Nanobody substitutions against a Mycobacterium kansasii monooxygenase family protein

The target is an antibiotic biosynthesis monooxygenase family protein from Mycobacterium kansasii.

Target sequence: MATLHIEHQISDIDTWLQAFSTFAPARKQAGVSETHVWQPDDDPHYVVIHLRFPTASAVSDFRTFLREHVWSTPEASPALVGTPTALVLNEVGHDSTT

Starting nanobody, numbered sequentially along the chain: QVQLVETGGGLVQAGGSLRLSCAASGNISTIFEMGWFRQAPGKQRELVAAIFYNDGIKYADSVKGRFTISRDNTKGSVYLQMNSLKPEDTAVYYCAAVLLERGGRFSDYWGRGTQVTVSS

Predicted complex (target, then binder):
């Protein structure tokens, strides 16, 4: 199991959410099993996304697709501002105890 | 596992109109992008128009205001309405699609092309 961490600025949350929702079948086809989207408490023009995949290779392949086809194309990535940060994350620790 | 078939090319006089059609068959539910490229003799293949999963549309500057891309959501078909045609629009027009595959990969699919000839 691996996670794609994405974060970037946006011009409009409603426009961004509409495109994000429309892309849901593509995320399912890519193998995404969980999707979480957040905004910083004090910044309505920023999003943080976590996508969970079964393998790190699927994460890397999907990140390549996003860079080459989605983020480089304003018409396919409405409301995107600037260059996204995209990190392939592997768990190196877990602690559910307080 | 997607096939693309273009129709509608032909010979037309300058100032005239043509409508190209591209029919996609197979598993079309994962199409990220469909569009039209063209290649004139001695030139590189260039984008003409594309329509994306979200109905976002991109045109080449040389065709803006003259060409209109659209799709039929019920059939997986894409159309290019070409108005005010010029001799420099003469080219082979290719339908293309980008599909997102399982495991995060993507594939490009191309039709065989259709000739458009604009005579002066």
């Amino acid at each position: 199991m691996a996670t794609l961490h994405i974060e970037h600025q946006i011009s409009d949350i409603d426009t961004w959410l509409q495109a994000f929702s429309t892309f849901a079948p593509a995320r399912k086809q890519a193998g995404v099993s969980e999707t979480h989207v957040w905004q910083p408490d004090d910044d309505p023009h920023y999003v943080v996304i976590h996508l969970r995949f079964p393998t790190a290779s699927a994460v890397s392949d999907f990140r390549t697709f996003l860079r080459e086809h989605v983020w480089s194309t304003p018409e396919a990535s409405p409301a995107l501002v600037g260059t996204p940060t995209a990190l392939v994350l592997n768990e190196v620790g877990h602690d559910s105890t307080t | 596992q997607v096939q693309l078939v273009e129709t509608g090319g032909g010979l037309v006089q300058a100032g005239g109109s043509l409508r190209l059609s591209c029919a996609a068959s197979g598993n079309i539910s994962t199409i990220f992008e469909m569009g039209w490229f063209r290649q004139a003799p001695g030139k590189q293949r260039e984008l003409v128009a594309a329509i994306f999963y979200n109905d976002g549309i991109k045109y080449a500057d040389s065709v803006k205001g003259r060409f209109t891309i659209s799709r039929d959501n019920t059939k997986g078909s894409v159309y290019l309405q070409m108005n005010s045609l010029k001799p420099e629009d003469t080219a082979v027009y290719y339908c293309a699609a980008v599909l997102l595959e399982r495991g995060g990969r993507f594939s490009d699919y191309w039709g065989r092309g259709t000739q458009v000839t604009v005579s002066s």

Every structure and outcome here comes from computation, so "better" and "worse" describe predictions, not measured affinities.

1. What happens when the binder's CDR3 takes E101L and G103K together? Glu101 only grazes target Gln29 and Ala30, while Gly103 lies loosely near those residues, Ala58 and Asp61. The modelled interface improves, and this variant becomes the parent sequence. Leu101 remains peripheral, but the backbones of binder Lys103 and Gly104 now hydrogen-bond to the backbone of target Ala30, and binder Thr30 reaches target Ala26. The loop may be better seated, though neither substitution can be credited alone.

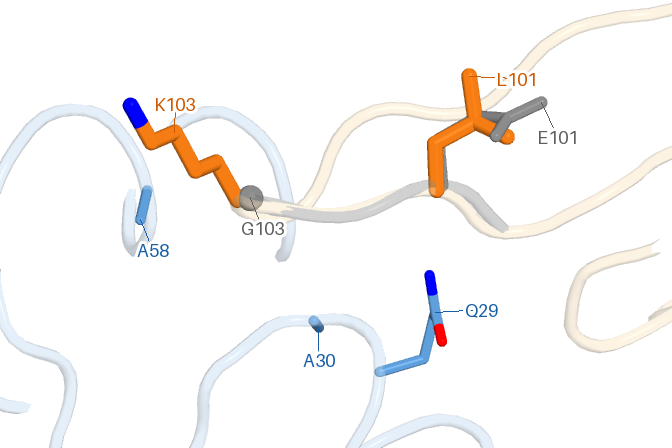
E101L and G103K near target Gln29, Ala30 and Ala58, with old side chains in gray, new ones in orange and target residues in blue. These views use one predicted model apiece and draw its polar contacts as dashes; the description keeps to bonds found in a majority of the models.

2. How does L100F fare in CDR3, where the binder's leucine rests against target Ala26, Phe62 and Phe65? It is predicted to bind worse. Phe100 trades Phe62 for target Phe23 and makes a backbone hydrogen bond to Gln29, while binder Lys103 loses its bond to Ala30. The ring is probably too bulky for this space between helices and shifts the loop.

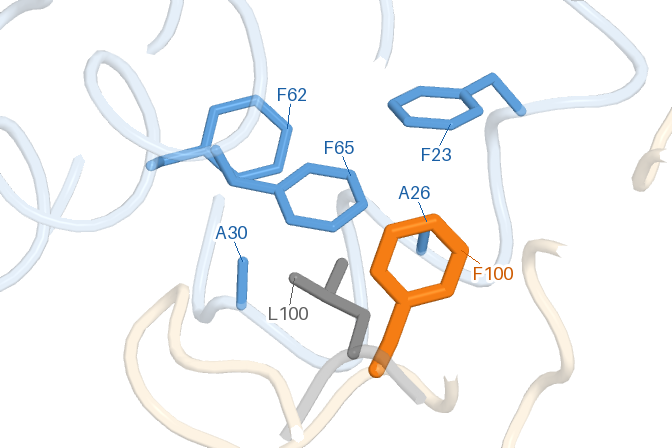
L100F among target Phe23, Ala26, Ala30, Phe62 and Phe65.

3. What does F106M do to the CDR3 position that leans on target Phe65 and His69? The modelled interface deteriorates sharply. Met106 touches the same residues, and binder Leu100 even adds target Ala30, so the list of partners does not explain the loss. A flexible chain may be a poor replacement for a flat, rigid ring against these aromatic side chains.

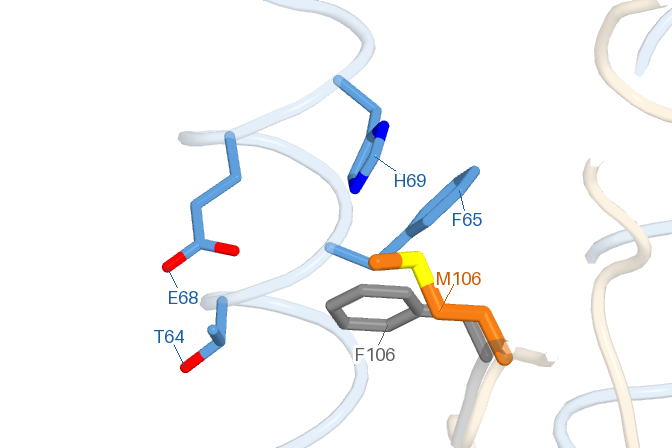
F106M beside target Thr64, Phe65, Glu68 and His69.

4. What comes of pairing F32W in CDR1 with L100P in CDR3? Binder Phe32 nestles among target Phe23, Phe65, His69, Val70 and Ala76, and Leu100 meets Ala26, Phe62 and Phe65. This variant is predicted to bind worse. Pro100 leaves the phenylalanines for Gln29 and Ala30, with a backbone hydrogen bond to Gln29, and binder Trp32, Val98 and Phe106 all lose target His69. New contacts with target Ala19, Pro25 and Phe23 suggest that the binder shifts toward their helix, but either substitution could be responsible.

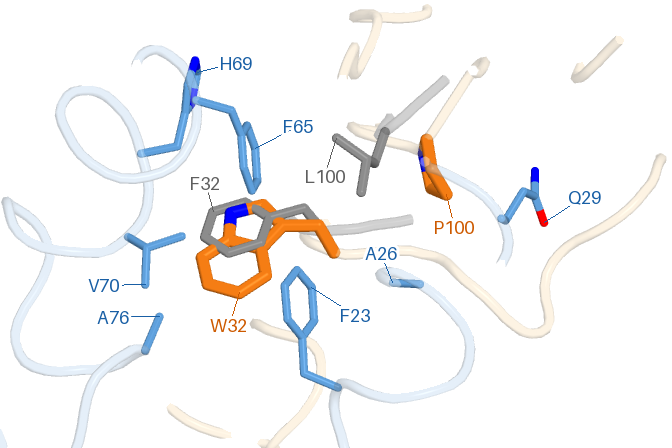
F32W and L100P with target Phe23, Ala26, Gln29, Phe65, His69, Val70 and Ala76.

5. How does the binder respond to K58I in CDR2 together with R102Y in CDR3? Lys58 lies against target Glu75, whereas Arg102 only brushes Gln29 and Ala30. The variant is predicted to bind far worse. No reliable binding arrangement emerges, so there are no new contacts to read. Losing a positive charge beside Glu75 is a plausible cause, although the change at 102 cannot be excluded.

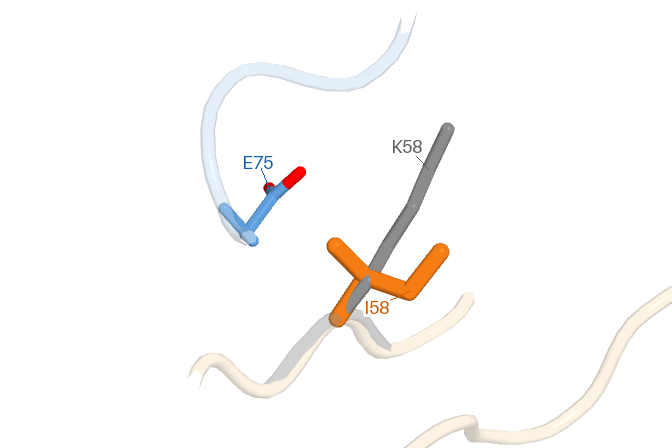
K58I near target Glu75, with the variant overlaid on the parent's pose.

6. What is the effect of G104E and F106Y in CDR3? Binder Gly104 shares a backbone hydrogen bond with target Ala30, and Phe106 sits on Phe65 and His69. The modelled interface deteriorates greatly. Glu104 finds no stable partner, binder Lys103 also loses its bond to Ala30, and Tyr106 exchanges His69 for target Phe62. The turn may need glycine's flexibility, and an acid may be unwelcome near target Asp61, but the tyrosine's share of the damage is unknown.

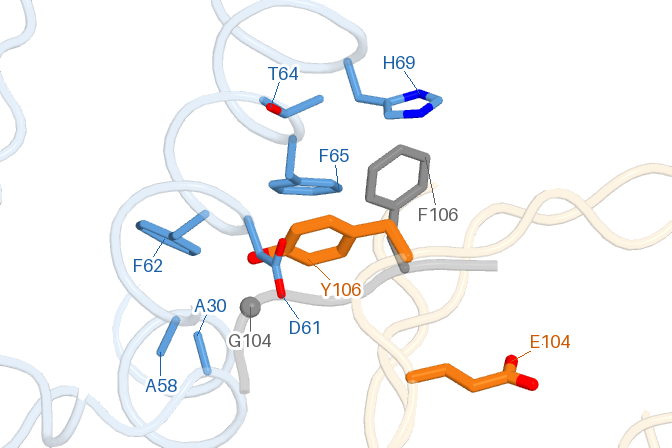
G104E and F106Y near target Ala30, Asp61, Phe62, Phe65 and His69.

7. Where do Y53V and G56K in CDR2 lead? Binder Tyr53 contacts target Thr22, Phe23 and Ala76 and hydrogen-bonds to the Ala76 backbone, while Gly56 only skims Glu75. Predicted binding is much worse, and the binder cannot be placed with confidence. Valine has neither tyrosine's reach nor its hydroxyl, which could account for this, though replacing the glycine might also strain the loop.

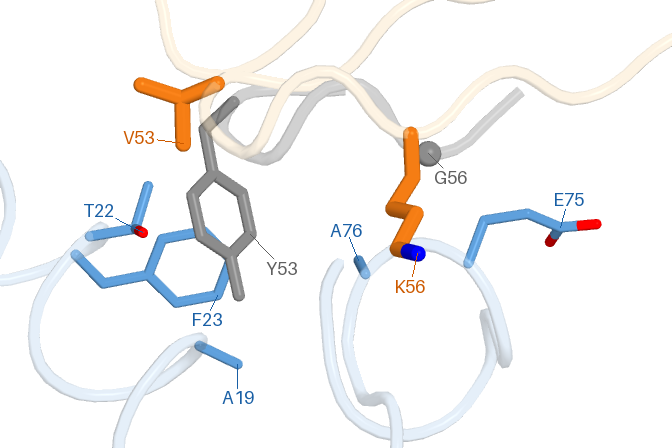
Y53V and G56K with target Ala19, Thr22, Phe23, Glu75 and Ala76.

8. What about L101I, at a CDR3 position in only light contact with target Gln29 and Ala30? The modelled interface deteriorates. Ile101 grazes just Gln29, and binder Thr30 loses target Ala26. These small changes explain little, though isoleucine's branch next to the backbone may alter the shape of the loop.

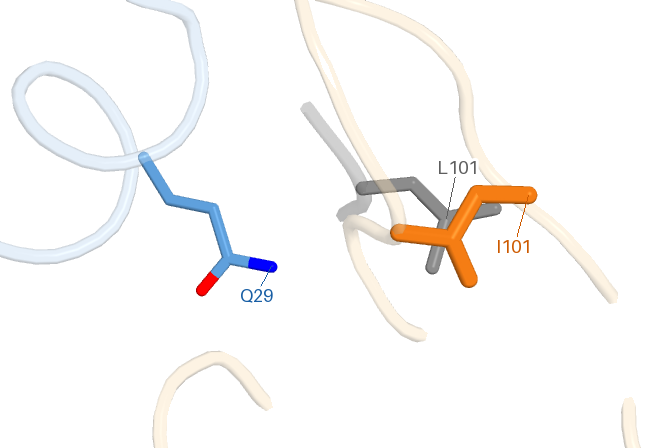
L101I beside target Gln29.

9. What does Y53F change in CDR2, where the binder's tyrosine lies against target Thr22, Phe23 and Ala76 and bonds to the Ala76 backbone? It is predicted to bind worse. Phe53 keeps Thr22 and Phe23 but loses Ala76, hydrogen bond included, and binder Phe32 slips from target His69 and Ala76 toward Ala26. Since only the hydroxyl is removed, that group probably helps hold this side of the interface in position.

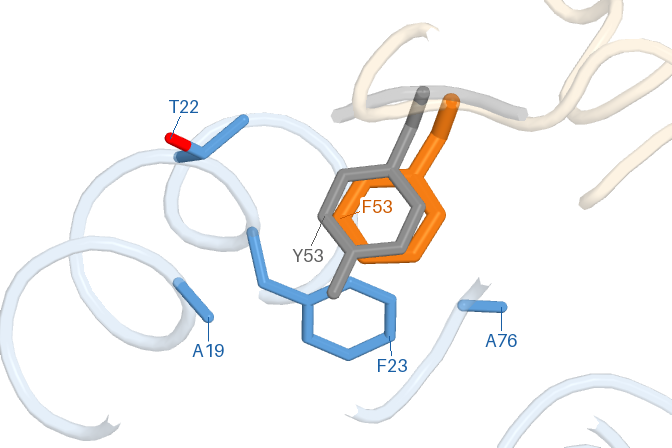
Y53F with target Ala19, Thr22, Phe23 and Ala76.

10. How does F32I suit the CDR1 position surrounded by target Phe23, Phe65, His69, Val70 and Ala76? The modelled interface deteriorates. Ile32 retains Phe23 and Phe65 but no longer reaches the rest. Isoleucine is hydrophobic too, so the likely problem is that its smaller, nonplanar side chain leaves part of the pocket unfilled.

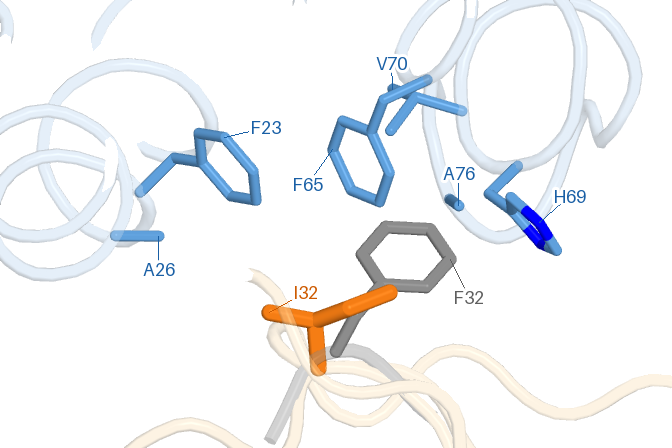
F32I among target Phe23, Ala26, Phe65, His69, Val70 and Ala76.

11. What follows from L100V, which shortens the CDR3 side chain touching target Ala26, Phe62 and Phe65? The variant is predicted to bind better and becomes the parent sequence. Val100 keeps Ala26 and Phe65 and swaps Phe62 for Ala30. Binder Phe106 gains target Thr64, while binder Thr30 lets go of Ala26. A compact side chain may let the loop settle while preserving the Phe65 contact that proline gave up.

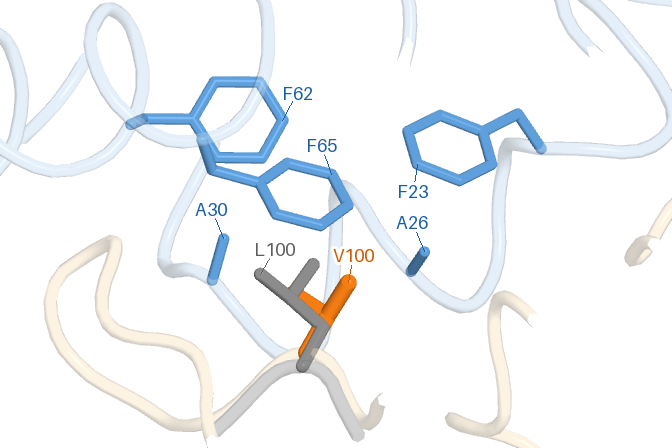
L100V among target Phe23, Ala26, Ala30, Phe62 and Phe65.

12. How does F106W play out in CDR3, where the binder's phenylalanine now meets target Thr64, Phe65 and His69? The modelled interface improves, and the substitution is carried into the parent sequence. Trp106 has the same partners, so any gain presumably comes from its broader ring covering them more fully. That reading also fits the poor result with methionine.

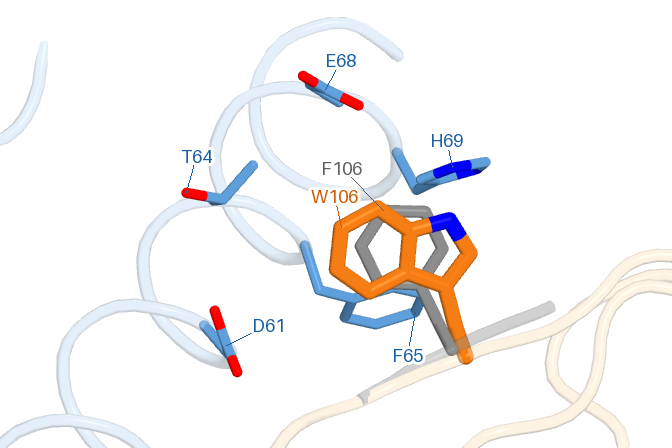
F106W beside target Asp61, Thr64, Phe65, Glu68 and His69.

13. What difference does T30N make in CDR1, where the binder's threonine touches target Gln29? Predicted binding is about the same, and the parent sequence is kept. Asn30 also rests against Gln29, suggesting that either small polar residue serves at this edge of the site.

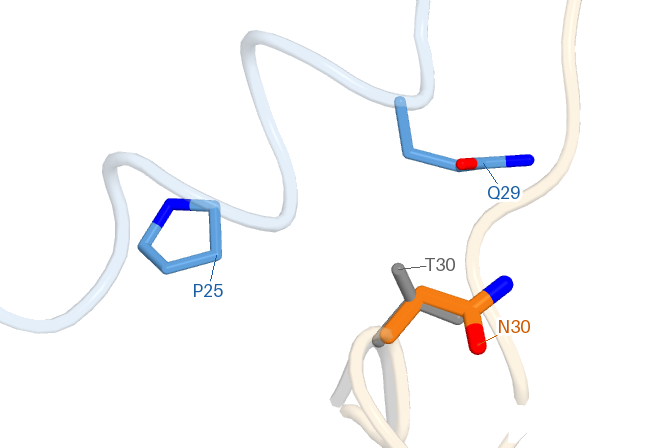
T30N near target Pro25 and Gln29.

14. What results from K103M, at a CDR3 position linked to target Ala30 by a backbone hydrogen bond? The modelled interface is essentially unchanged, so lysine stays. Met103 preserves the bond and adds contacts with target Pro54, Thr55 and Ala58, without a net benefit. The backbone seems to matter more here than the choice between these two long side chains.

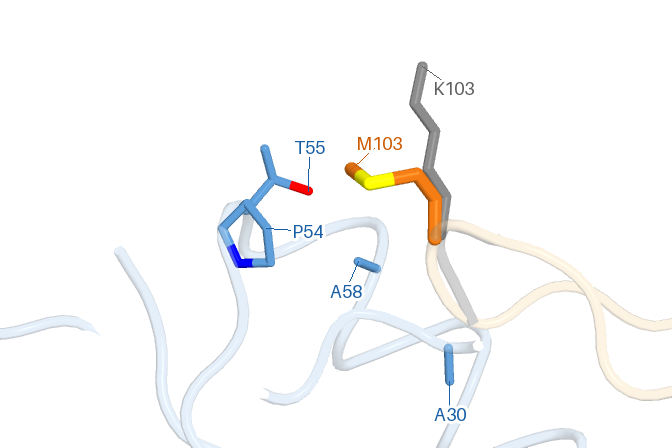
K103M with target Ala30, Pro54, Thr55 and Ala58.

15. How does the combination of F32Y in CDR1 and G56L in CDR2 perform? Binder Phe32 occupies the pocket of target Phe23, Phe65, His69, Val70 and Ala76, and Gly56 makes only faint contact with Glu75. The variant is predicted to bind far worse. Leu56 now lies against Glu75, but Tyr32 holds on to only Phe23 and Phe65. A hydroxyl may fit poorly in this largely nonpolar pocket, though the loss of glycine could contribute as well.

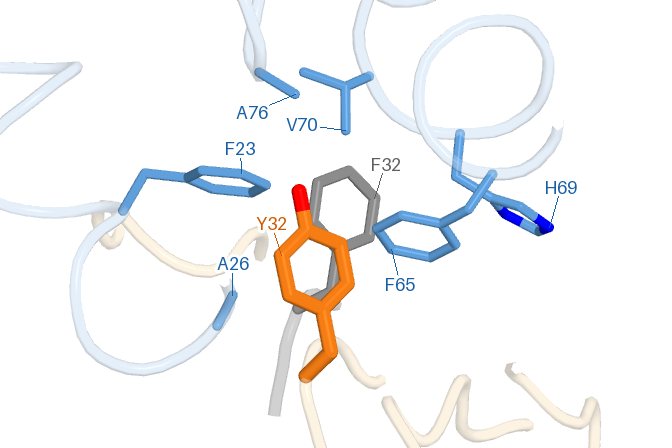
F32Y among target Phe23, Ala26, Phe65, His69, Val70 and Ala76.

16. And what of F32E, replacing the CDR1 ring that contacts target Phe23, Phe65, His69, Val70 and Ala76? The modelled interface deteriorates severely, and the prediction yields no trustworthy complex. Glutamate removes the aromatic packing and would bury a charge among mostly hydrophobic residues, which is probably too costly.

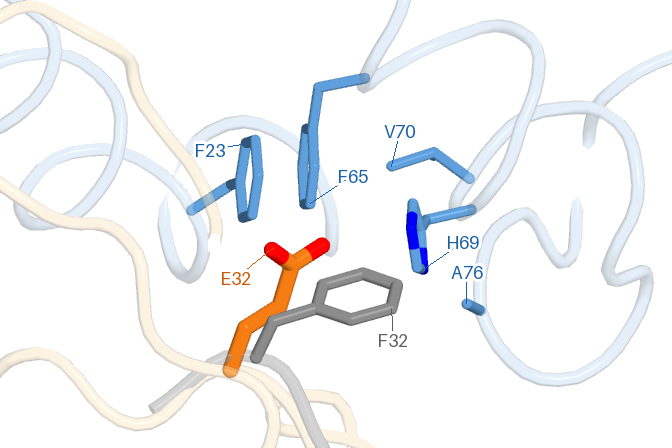
F32E near target Phe23, Phe65, His69, Val70 and Ala76, with the variant overlaid on the parent's pose.

The best design is variant 12, which carries L100V, E101L, G103K and F106W, all in CDR3. It is predicted to bind far better than the starting nanobody, and its interface is modelled with confidence.

Final sequence: QVQLVETGGGLVQAGGSLRLSCAASGNISTIFEMGWFRQAPGKQRELVAAIFYNDGIKYADSVKGRFTISRDNTKGSVYLQMNSLKPEDTAVYYCAAVLVLRKGRWSDYWGRGTQVTVSS

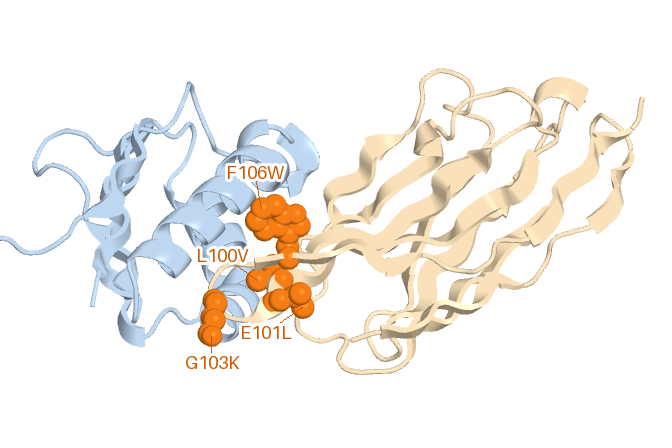
The whole final complex, with the target in pale blue, the binder in pale orange and side chains that differ from the start as orange spheres.

What does this target want from a binder? The predictions favor aromatic side chains, each matched to its place on a largely helical, hydrophobic surface. Binder position 32 does best with phenylalanine in the pocket around target Phe23 and Phe65, and every variant that replaces it is predicted to bind worse. Position 106 favors tryptophan across target Thr64, Phe65 and His69. Position 53 favors tyrosine, with its hydrogen bond to the backbone of target Ala76, and position 100 favors a compact valine against Ala26, Ala30 and Phe65.

Around this core, the best model has the backbones of binder Lys103 and Gly104 bonded to target Ala30, with Gly104 also bonded to Phe62. Binder Arg105 forms a salt bridge with target Asp61, Val98 meets His69, and Phe52, Asn54 and Lys58 gather around target Glu75. Of these binder residues, only Lys103 is tested alone. It can give way to methionine, as binder Thr30 can to asparagine, with little predicted effect.

The predictions argue against glutamate or isoleucine at binder position 32, phenylalanine at 53 or 100, isoleucine at 101 and methionine at 106. They also suggest caution in replacing binder Gly56, Lys58, Arg102 or Gly104, although that evidence comes only from paired substitutions.